Researcher: The target's N-terminal methionine lies right in the binding site. The target is a DUF5615 family PIN-like protein from Microbulbifer, and the binder is a 90-residue minibinder.

Target: MLLLDENLSYKLAPRLNDIYPGIIAARTAGLLGKKDSDVWKYATENNLTIVTKDGEDMKDLQRRFGHPPKIIILTLGNCRISAIENQLRNRQAETATFLDNERRPYLAI

Starting binder: MSKREAKQYVINLMLALAQYAVDTVGDESMFRVMYEKVEEVRRAHRRGELTREELEEAFREHLERLRGHRSEETLERYERLAEEAYRRLS

The two are predicted to dock like this:
Amino acid sequence: MLLLDENLSYKLAPRLNDIYPGIIAARTAGLLGKKDSDVWKYATENNLTIVTKDGEDMKDLQRRFGHPPKIIILTLGNCRISAIENQLRNRQAETATFLDNERRPYLAI
Amino acid sequence: MSKREAKQYVINLMLALAQYAVDTVGDESMFRVMYEKVEEVRRAHRRGELTREELEEAFREHLERLRGHRSEETLERYERLAEEAYRRLS
Repeated sequence: MLLLDENLSYKLAPRLNDIYPGIIAARTAGLLGKKDSDVWKYATENNLTIVTKDGEDMKDLQRRFGHPPKIIILTLGNCRISAIENQLRNRQAETATFLDNERRPYLAI
Repeated sequence: MSKREAKQYVINLMLALAQYAVDTVGDESMFRVMYEKVEEVRRAHRRGELTREELEEAFREHLERLRGHRSEETLERYERLAEEAYRRLS
């Protein structure tokens, strides 16, 4: 299941819950303003995959603390919420394969 | 998916139902009640004290809180997802 990082709009969750059931936003999880290490711990404890635009910071945490959790890195530049939604929707099959893979630490899309 | 992971999957569905209560229904009081139950169930799960029966009851209560606020089709979908996870517990 997906956890949206705090830098992603919480409005993505209801837009994507048709193809990503159980998708939750950081604000729902009480993670707004938390350190990246707290977010990392929460995702690990709850078996969540982090969706982020901050790939370098999340890769650094993954190097320090290992995986799980897995991460999905959005490589889009500055873009509207609809562009992010469309990317996650258009790459759904690749994302599903990644989520089932026990060895891959991250996916960049 | 392990039995422990199957229980966690259902707990995450409960949190997503609580999310709907605040972000779509706009009912912060309903969210607070549902979120507190999620935290209670999470603590029991971490301690190894969460039974399948307790989890099924808690999940059913979340569905019932949203009855009339979300389509029956969507509630049935969440129920089917939970049932798939419960089969891994038997």

How do they meet?

Modeller: Mainly through the binder's first helix. Its Tyr9, Asn12 and Leu13 gather around target Met1, while its Gln19 hydrogen-bonds to a target loop. All structures and outcomes here are computed from modelled interfaces, not measured.

Researcher: Call the best design so far the parent sequence. True or false: Gln8Leu with Asp23Val costs some binding.

Modeller: False; predicted binding improves, and both edits carry forward. Binder Leu8 still touches target Asn46, without the hydrogen bond. Position 23 trades a salt bridge to target Arg27 for broader packing, adding Lys11 and Pro14 to Tyr10. Valine may suit the tyrosine and proline rings.

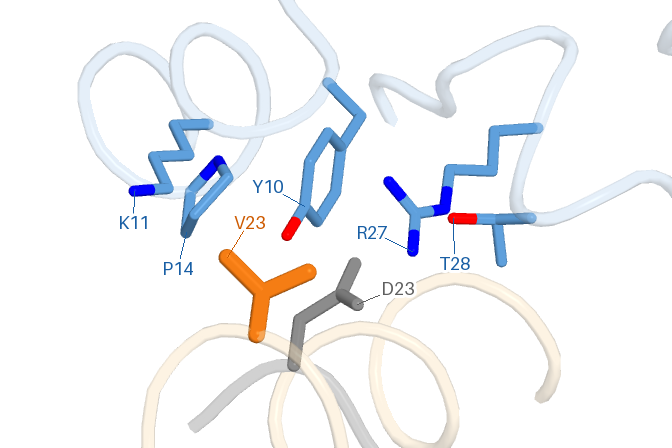
Asp23Val near target Tyr10, Pro14 and Arg27, with the old side chain gray, the new orange and target residues blue. The close-ups each come from a single predicted structure, whose polar contacts are dashed; some don't hold up in repeat predictions, and the text doesn't count them.

Researcher: How does Asn12Ile with Tyr78Ile fare against the new parent sequence?

Modeller: Far worse in the prediction, with no reliable placement. Binder Asn12 had hydrogen-bonded to the backbone of target Asn46, and binder Tyr78, in helix 4, to target Asn17. Isoleucine side chains can form neither bond.

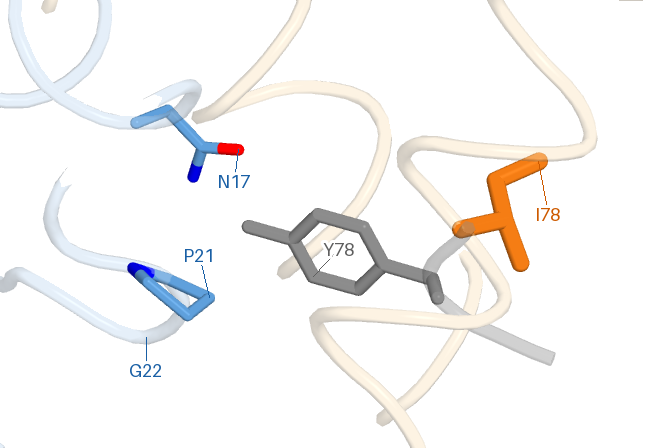
Tyr78Ile overlaid on the parent pose, near target Asn17 and Pro21.

Researcher: Does Leu15Met with Tyr20Phe disrupt association?

Modeller: No, predicted association improves, and this variant becomes the parent sequence. Binder Met15 keeps target Ile24 but releases Thr28 and Ala29, and binder Tyr35 picks up the latter. Binder Phe20, lacking the hydroxyl, reaches target Asn17 as well as Pro14. Either edit could be responsible.

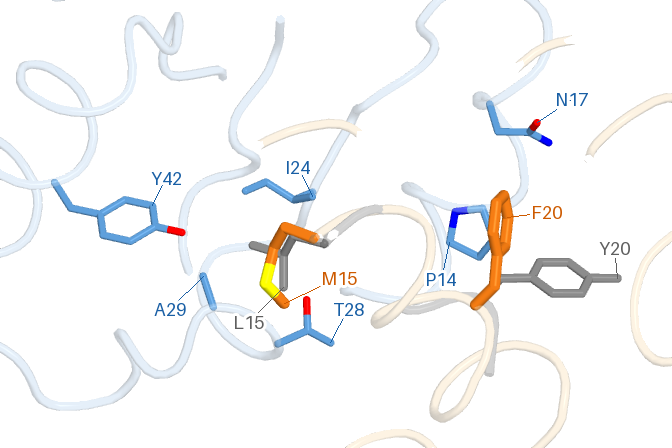
Leu15Met and Tyr20Phe with target Pro14, Asn17 and Ile24.

Researcher: I'm curious whether Phe20Ile with Val23Ser holds the target more firmly.

Modeller: No, far less firmly, as modelled. Binder Ile20 loses target Pro14 and only grazes Asn17. Binder Ser23 keeps valine's neighbors but is polar, so poorer hydrophobic cover may explain the drop.

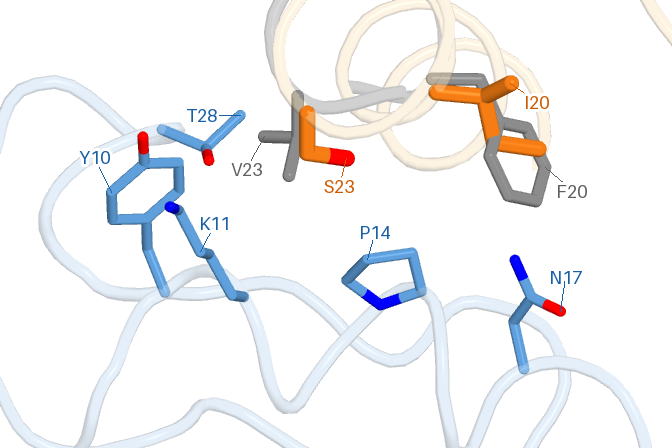
Phe20Ile and Val23Ser with target Tyr10, Pro14 and Asn17.

Researcher: True or false: Gln19Lys with Arg70Thr costs binding.

Modeller: True; the predicted loss is large, and the pose uncertain. Binder Gln19 had hydrogen-bonded to target Thr28 and the backbone of Ile23 and Ala25. An amide both donates and accepts hydrogen bonds, whereas lysine only donates. Binder Arg70, in a loop, had merely brushed target Asn17.

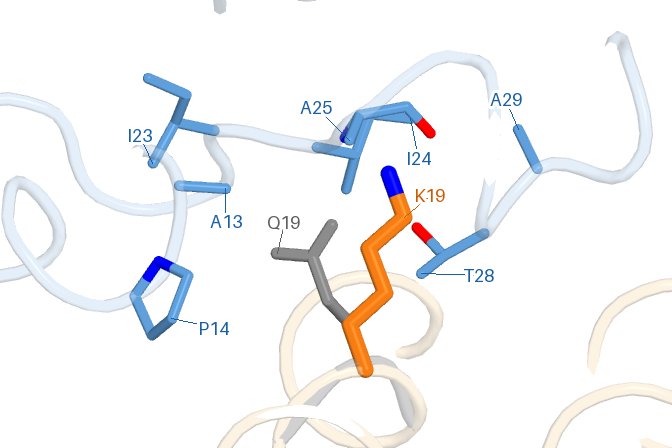
Gln19Lys overlaid on the parent pose, near target Ile23, Ala25 and Thr28.

Researcher: How does the Arg46Lys and Arg77His variant compare?

Modeller: It is predicted to fare about equally, so the parent sequence stays. Binder Lys46, in helix 2, gains a salt bridge to target Glu45. Binder His77 exchanges contacts with target Asn17 and Asp18 for Pro21.

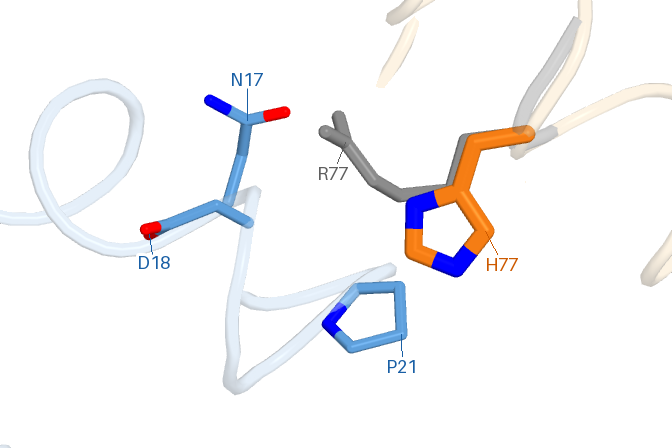
Arg77His with target Asn17, Asp18 and Pro21.

Researcher: Does Leu8Val with Tyr9Phe disrupt association?

Modeller: No, computed association is about unchanged, and neither edit is kept. Binder Val8 still meets target Asn46, and binder Phe9 target Met1, suggesting the tyrosine hydroxyl is dispensable.

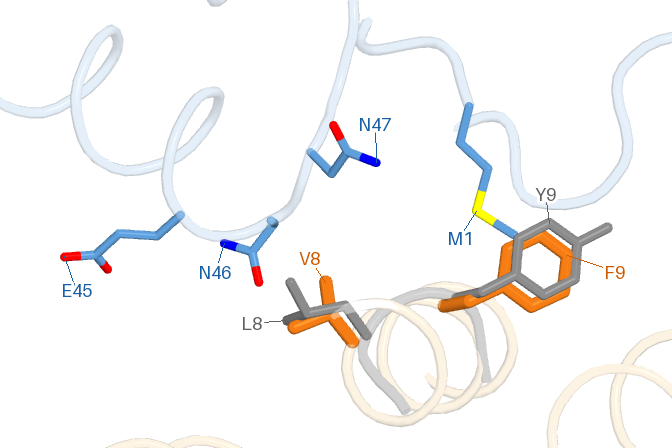
Leu8Val and Tyr9Phe with target Met1 and Asn46.

Researcher: Is the target held more firmly with Gln19Leu and Val23Met?

Modeller: No, far less firmly by prediction, and no dependable pose emerges. Leucine cannot supply glutamine's hydrogen bonds, and methionine might crowd target Tyr10 and Pro14.

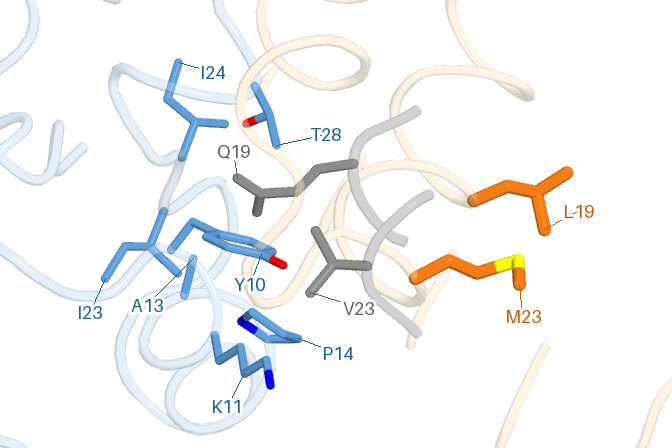
Gln19Leu and Val23Met overlaid on the parent pose, near target Tyr10, Pro14 and Thr28.

Researcher: True or false: Leu13Ile with Thr74Tyr weakens binding.

Modeller: True, predicted binding falls. Binder Ile13 still touches target Met1, while binder position 74 loses its faint contact with target Asn17. Binder Phe20 also leaves that asparagine, and binder Tyr78 leaves target Pro21, so the cost may be indirect.

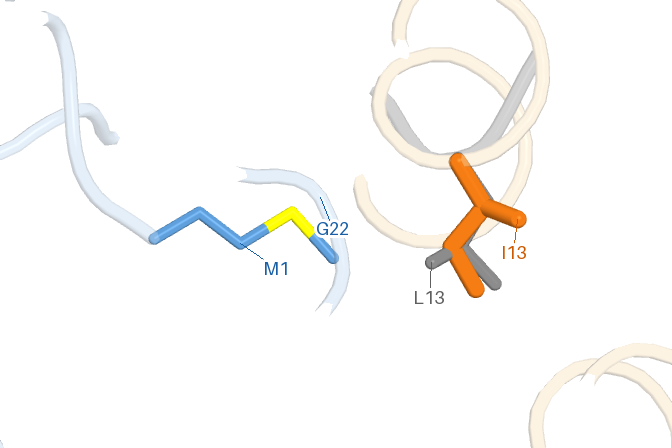
Leu13Ile with target Met1 and Gly22.

Researcher: How does Asn12Leu with Arg42Phe fare?

Modeller: Far worse, as computed, with the binder's placement unresolved. Both edits remove hydrogen-bonding groups: binder Asn12 had bonded to the target backbone, and binder Arg42, in helix 2, to target Tyr42 and Asn46.

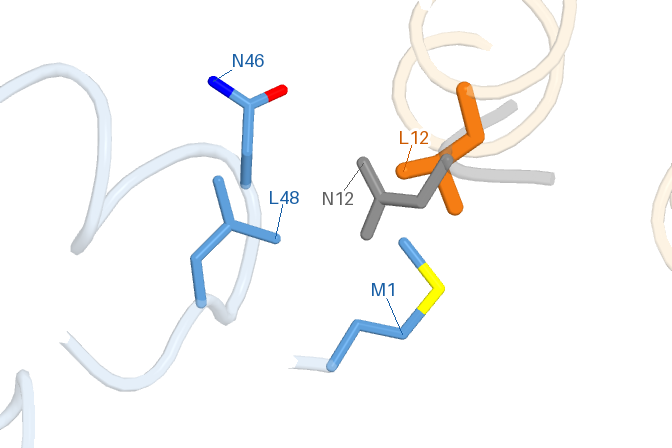
Asn12Leu with target Met1, Asn46 and Leu48.

Researcher: Does Gln19Asp with Val23Ala disrupt association?

Modeller: Yes, severely, in the prediction. Binder Asp19 keeps the bond to target Thr28 but loses those to the backbone, plausibly because it is shorter and cannot donate. Binder Ala23 keeps target Pro14 but no longer reaches Tyr10.

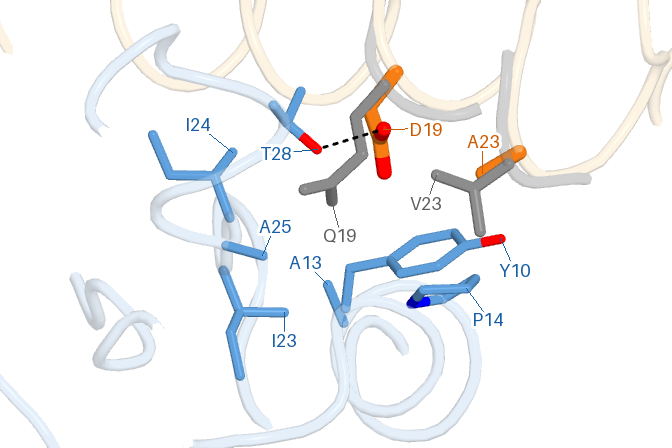
Gln19Asp and Val23Ala with target Tyr10, Pro14, Ile23, Ala25 and Thr28.

Researcher: I wonder whether Leu8Gln with Glu72Arg gives a firmer hold.

Modeller: No, the modelled hold is about as firm, and the parent sequence stands. Binder Gln8 regains its hydrogen bond to target Asn46, and binder position 72 makes no lasting contact either way. This reversal hints that Asp23Val mattered more in the first variant.

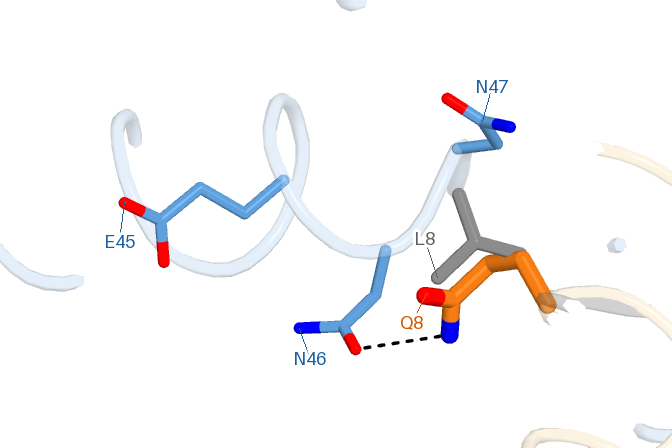
Leu8Gln with target Asn46 and Asn47.

Researcher: True or false: Glu5Asp with Arg42Lys sacrifices some binding.

Modeller: False; predicted binding is retained, though neither edit is adopted. Binder Lys42 preserves the hydrogen bonds to target Tyr42 and Asn46 without arginine's packing, and binder Asp5 adds a bond to target Asn47.

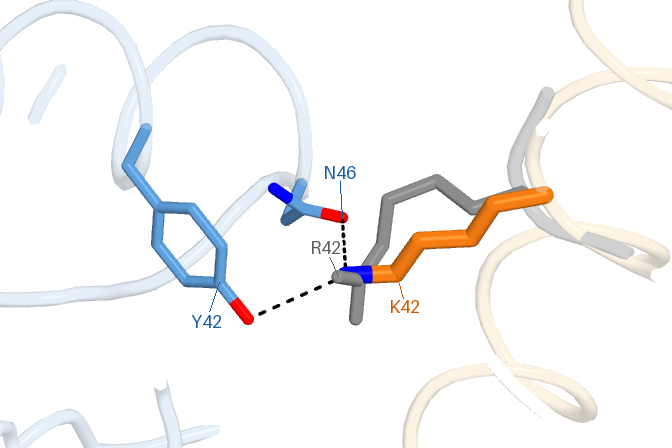
Arg42Lys with target Tyr42 and Asn46.

Researcher: How does Asn12His with Phe20Asp compare with the parent sequence?

Modeller: It is expected to fare far worse. Binder His12 touches more of the target, but its backbone bond moves from target Asn46 to Gly22, and binder Leu13 loses target Met1. Binder Asp20 hardly reaches target Pro14 and Asn17, where the ring had rested.

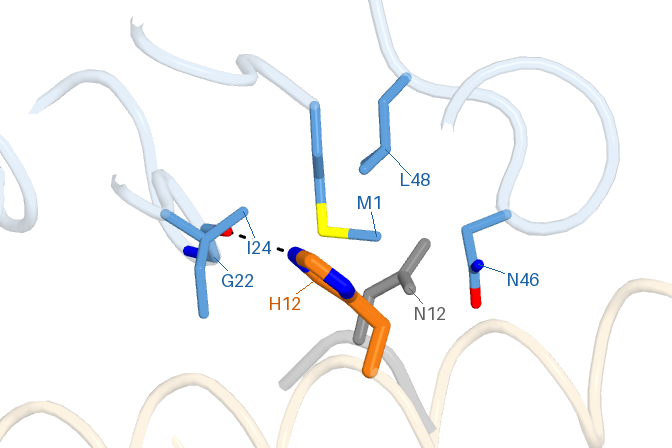
Asn12His with target Met1, Gly22 and Asn46.

Researcher: Does Tyr9Arg with Leu13Ile disrupt association?

Modeller: Yes, greatly, as modelled. Both new side chains still touch target Met1, but binder Tyr78 loses target Pro21 and Gly22. Charge may suit the methionine poorly, though Leu13Ile also appears in an earlier losing variant.

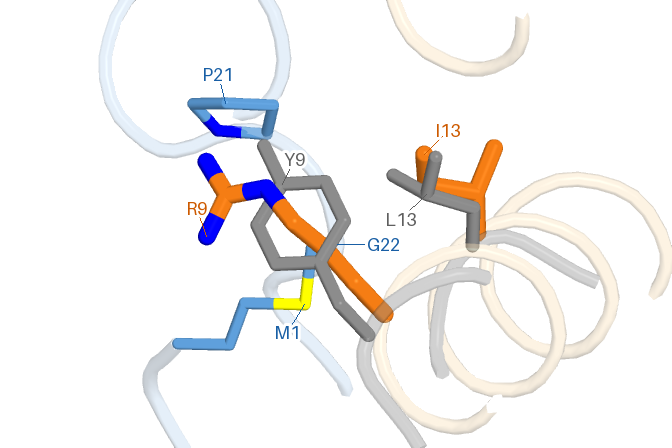
Tyr9Arg and Leu13Ile with target Met1, Pro21 and Gly22.

Researcher: I'm curious whether Asn12His with Thr74Asn leaves the target held more firmly.

Modeller: No, far less firmly by prediction. Binder His12 again moves its backbone bond from target Asn46 to Gly22, and binder Leu13 again loses target Met1. Binder Arg42 also loses its hydrogen bond to target Asn46 and its packing against target Tyr42. Binder position 74 still only skims target Asn17, so histidine is the likelier cause, perhaps because its bulk displaces neighbors.

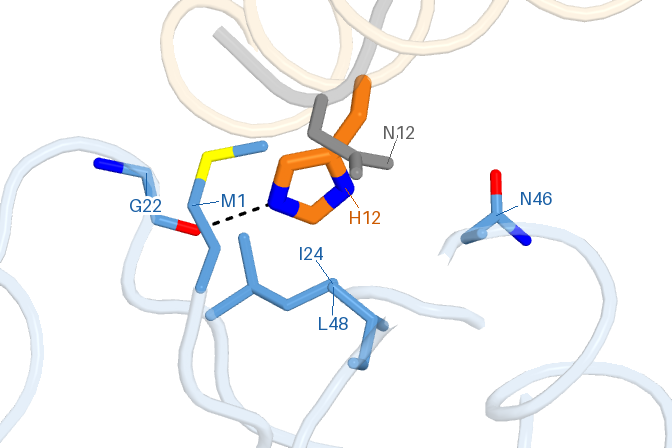
Asn12His with target Met1, Gly22, Ile24 and Leu48.

Researcher: True or false: Tyr9Glu with Thr74Ala costs binding.

Modeller: True, much predicted binding is lost. Binder Glu9 still touches target Met1, and binder position 74 gives up only a faint contact, so these contacts explain little. A carboxylate may be a poor substitute for a ring beside methionine.

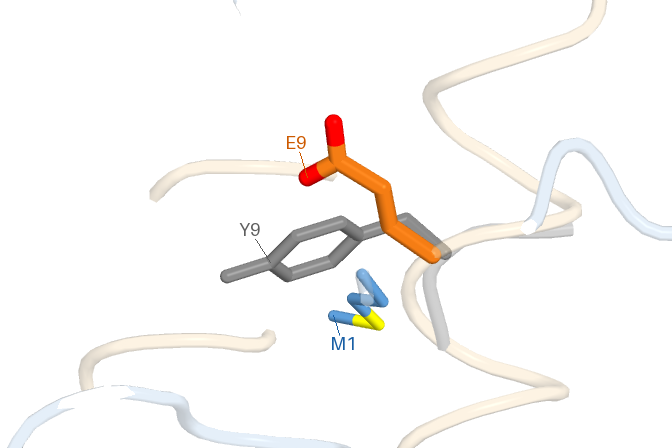
Tyr9Glu with target Met1.

Researcher: How does Met15Ile with Gln19Ile fare?

Modeller: Far worse, as predicted, without a trustworthy pose. Glutamine's hydrogen-bonding amide is gone again, and two beta-branched residues may also fit poorly in the helix beside target Ile24.

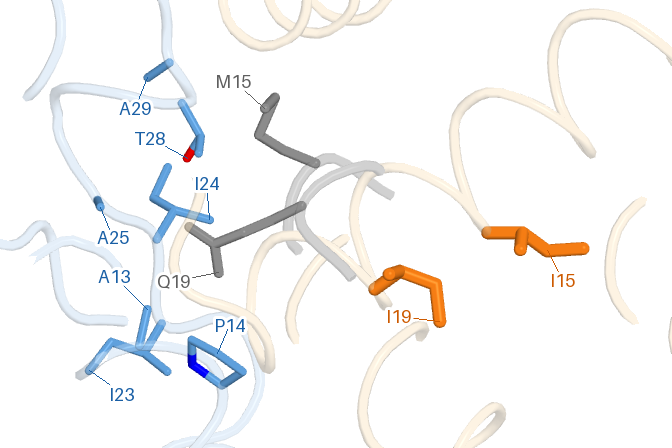
Met15Ile and Gln19Ile overlaid on the parent pose, near target Ile23, Ile24, Ala25 and Thr28.

Researcher: Which design comes out best overall?

Modeller: The one carrying Gln8Leu, Leu15Met, Tyr20Phe and Asp23Val. It is predicted to bind far better than the start, with a confidently modelled interface.

Final binder: MSKREAKLYVINLMMALAQFAVVTVGDESMFRVMYEKVEEVRRAHRRGELTREELEEAFREHLERLRGHRSEETLERYERLAEEAYRRLS

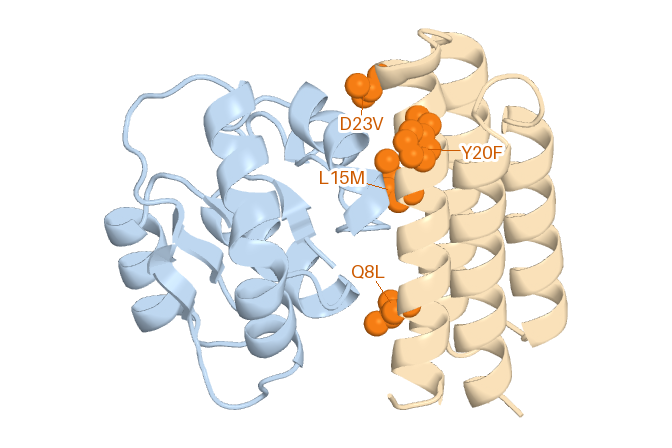
The final complex, with the target pale blue, the binder pale orange and side chains differing from the start as orange spheres.

Researcher: What does this target want from a binder?

Modeller: The predictions favor two amides on the binder's first helix: Asn12, bonding to the backbone of target Asn46, and Gln19, bonding to target Ile23, Ala25 and Thr28. Every variant replacing either fares far worse, although paired edits make individual roles an inference.

Around them, the predictions favor nonpolar binder side chains: an aromatic ring at 9 and leucine at 13 against target Met1, methionine at 15 against target Ile24, and phenylalanine at 20 and valine at 23 around target Pro14. Binder position 8 is tolerant, and 42 accepts arginine or lysine. The predictions argue against charge at 9 or 20, extra bulk at 12, and shrinking the side chains at 20 and 23.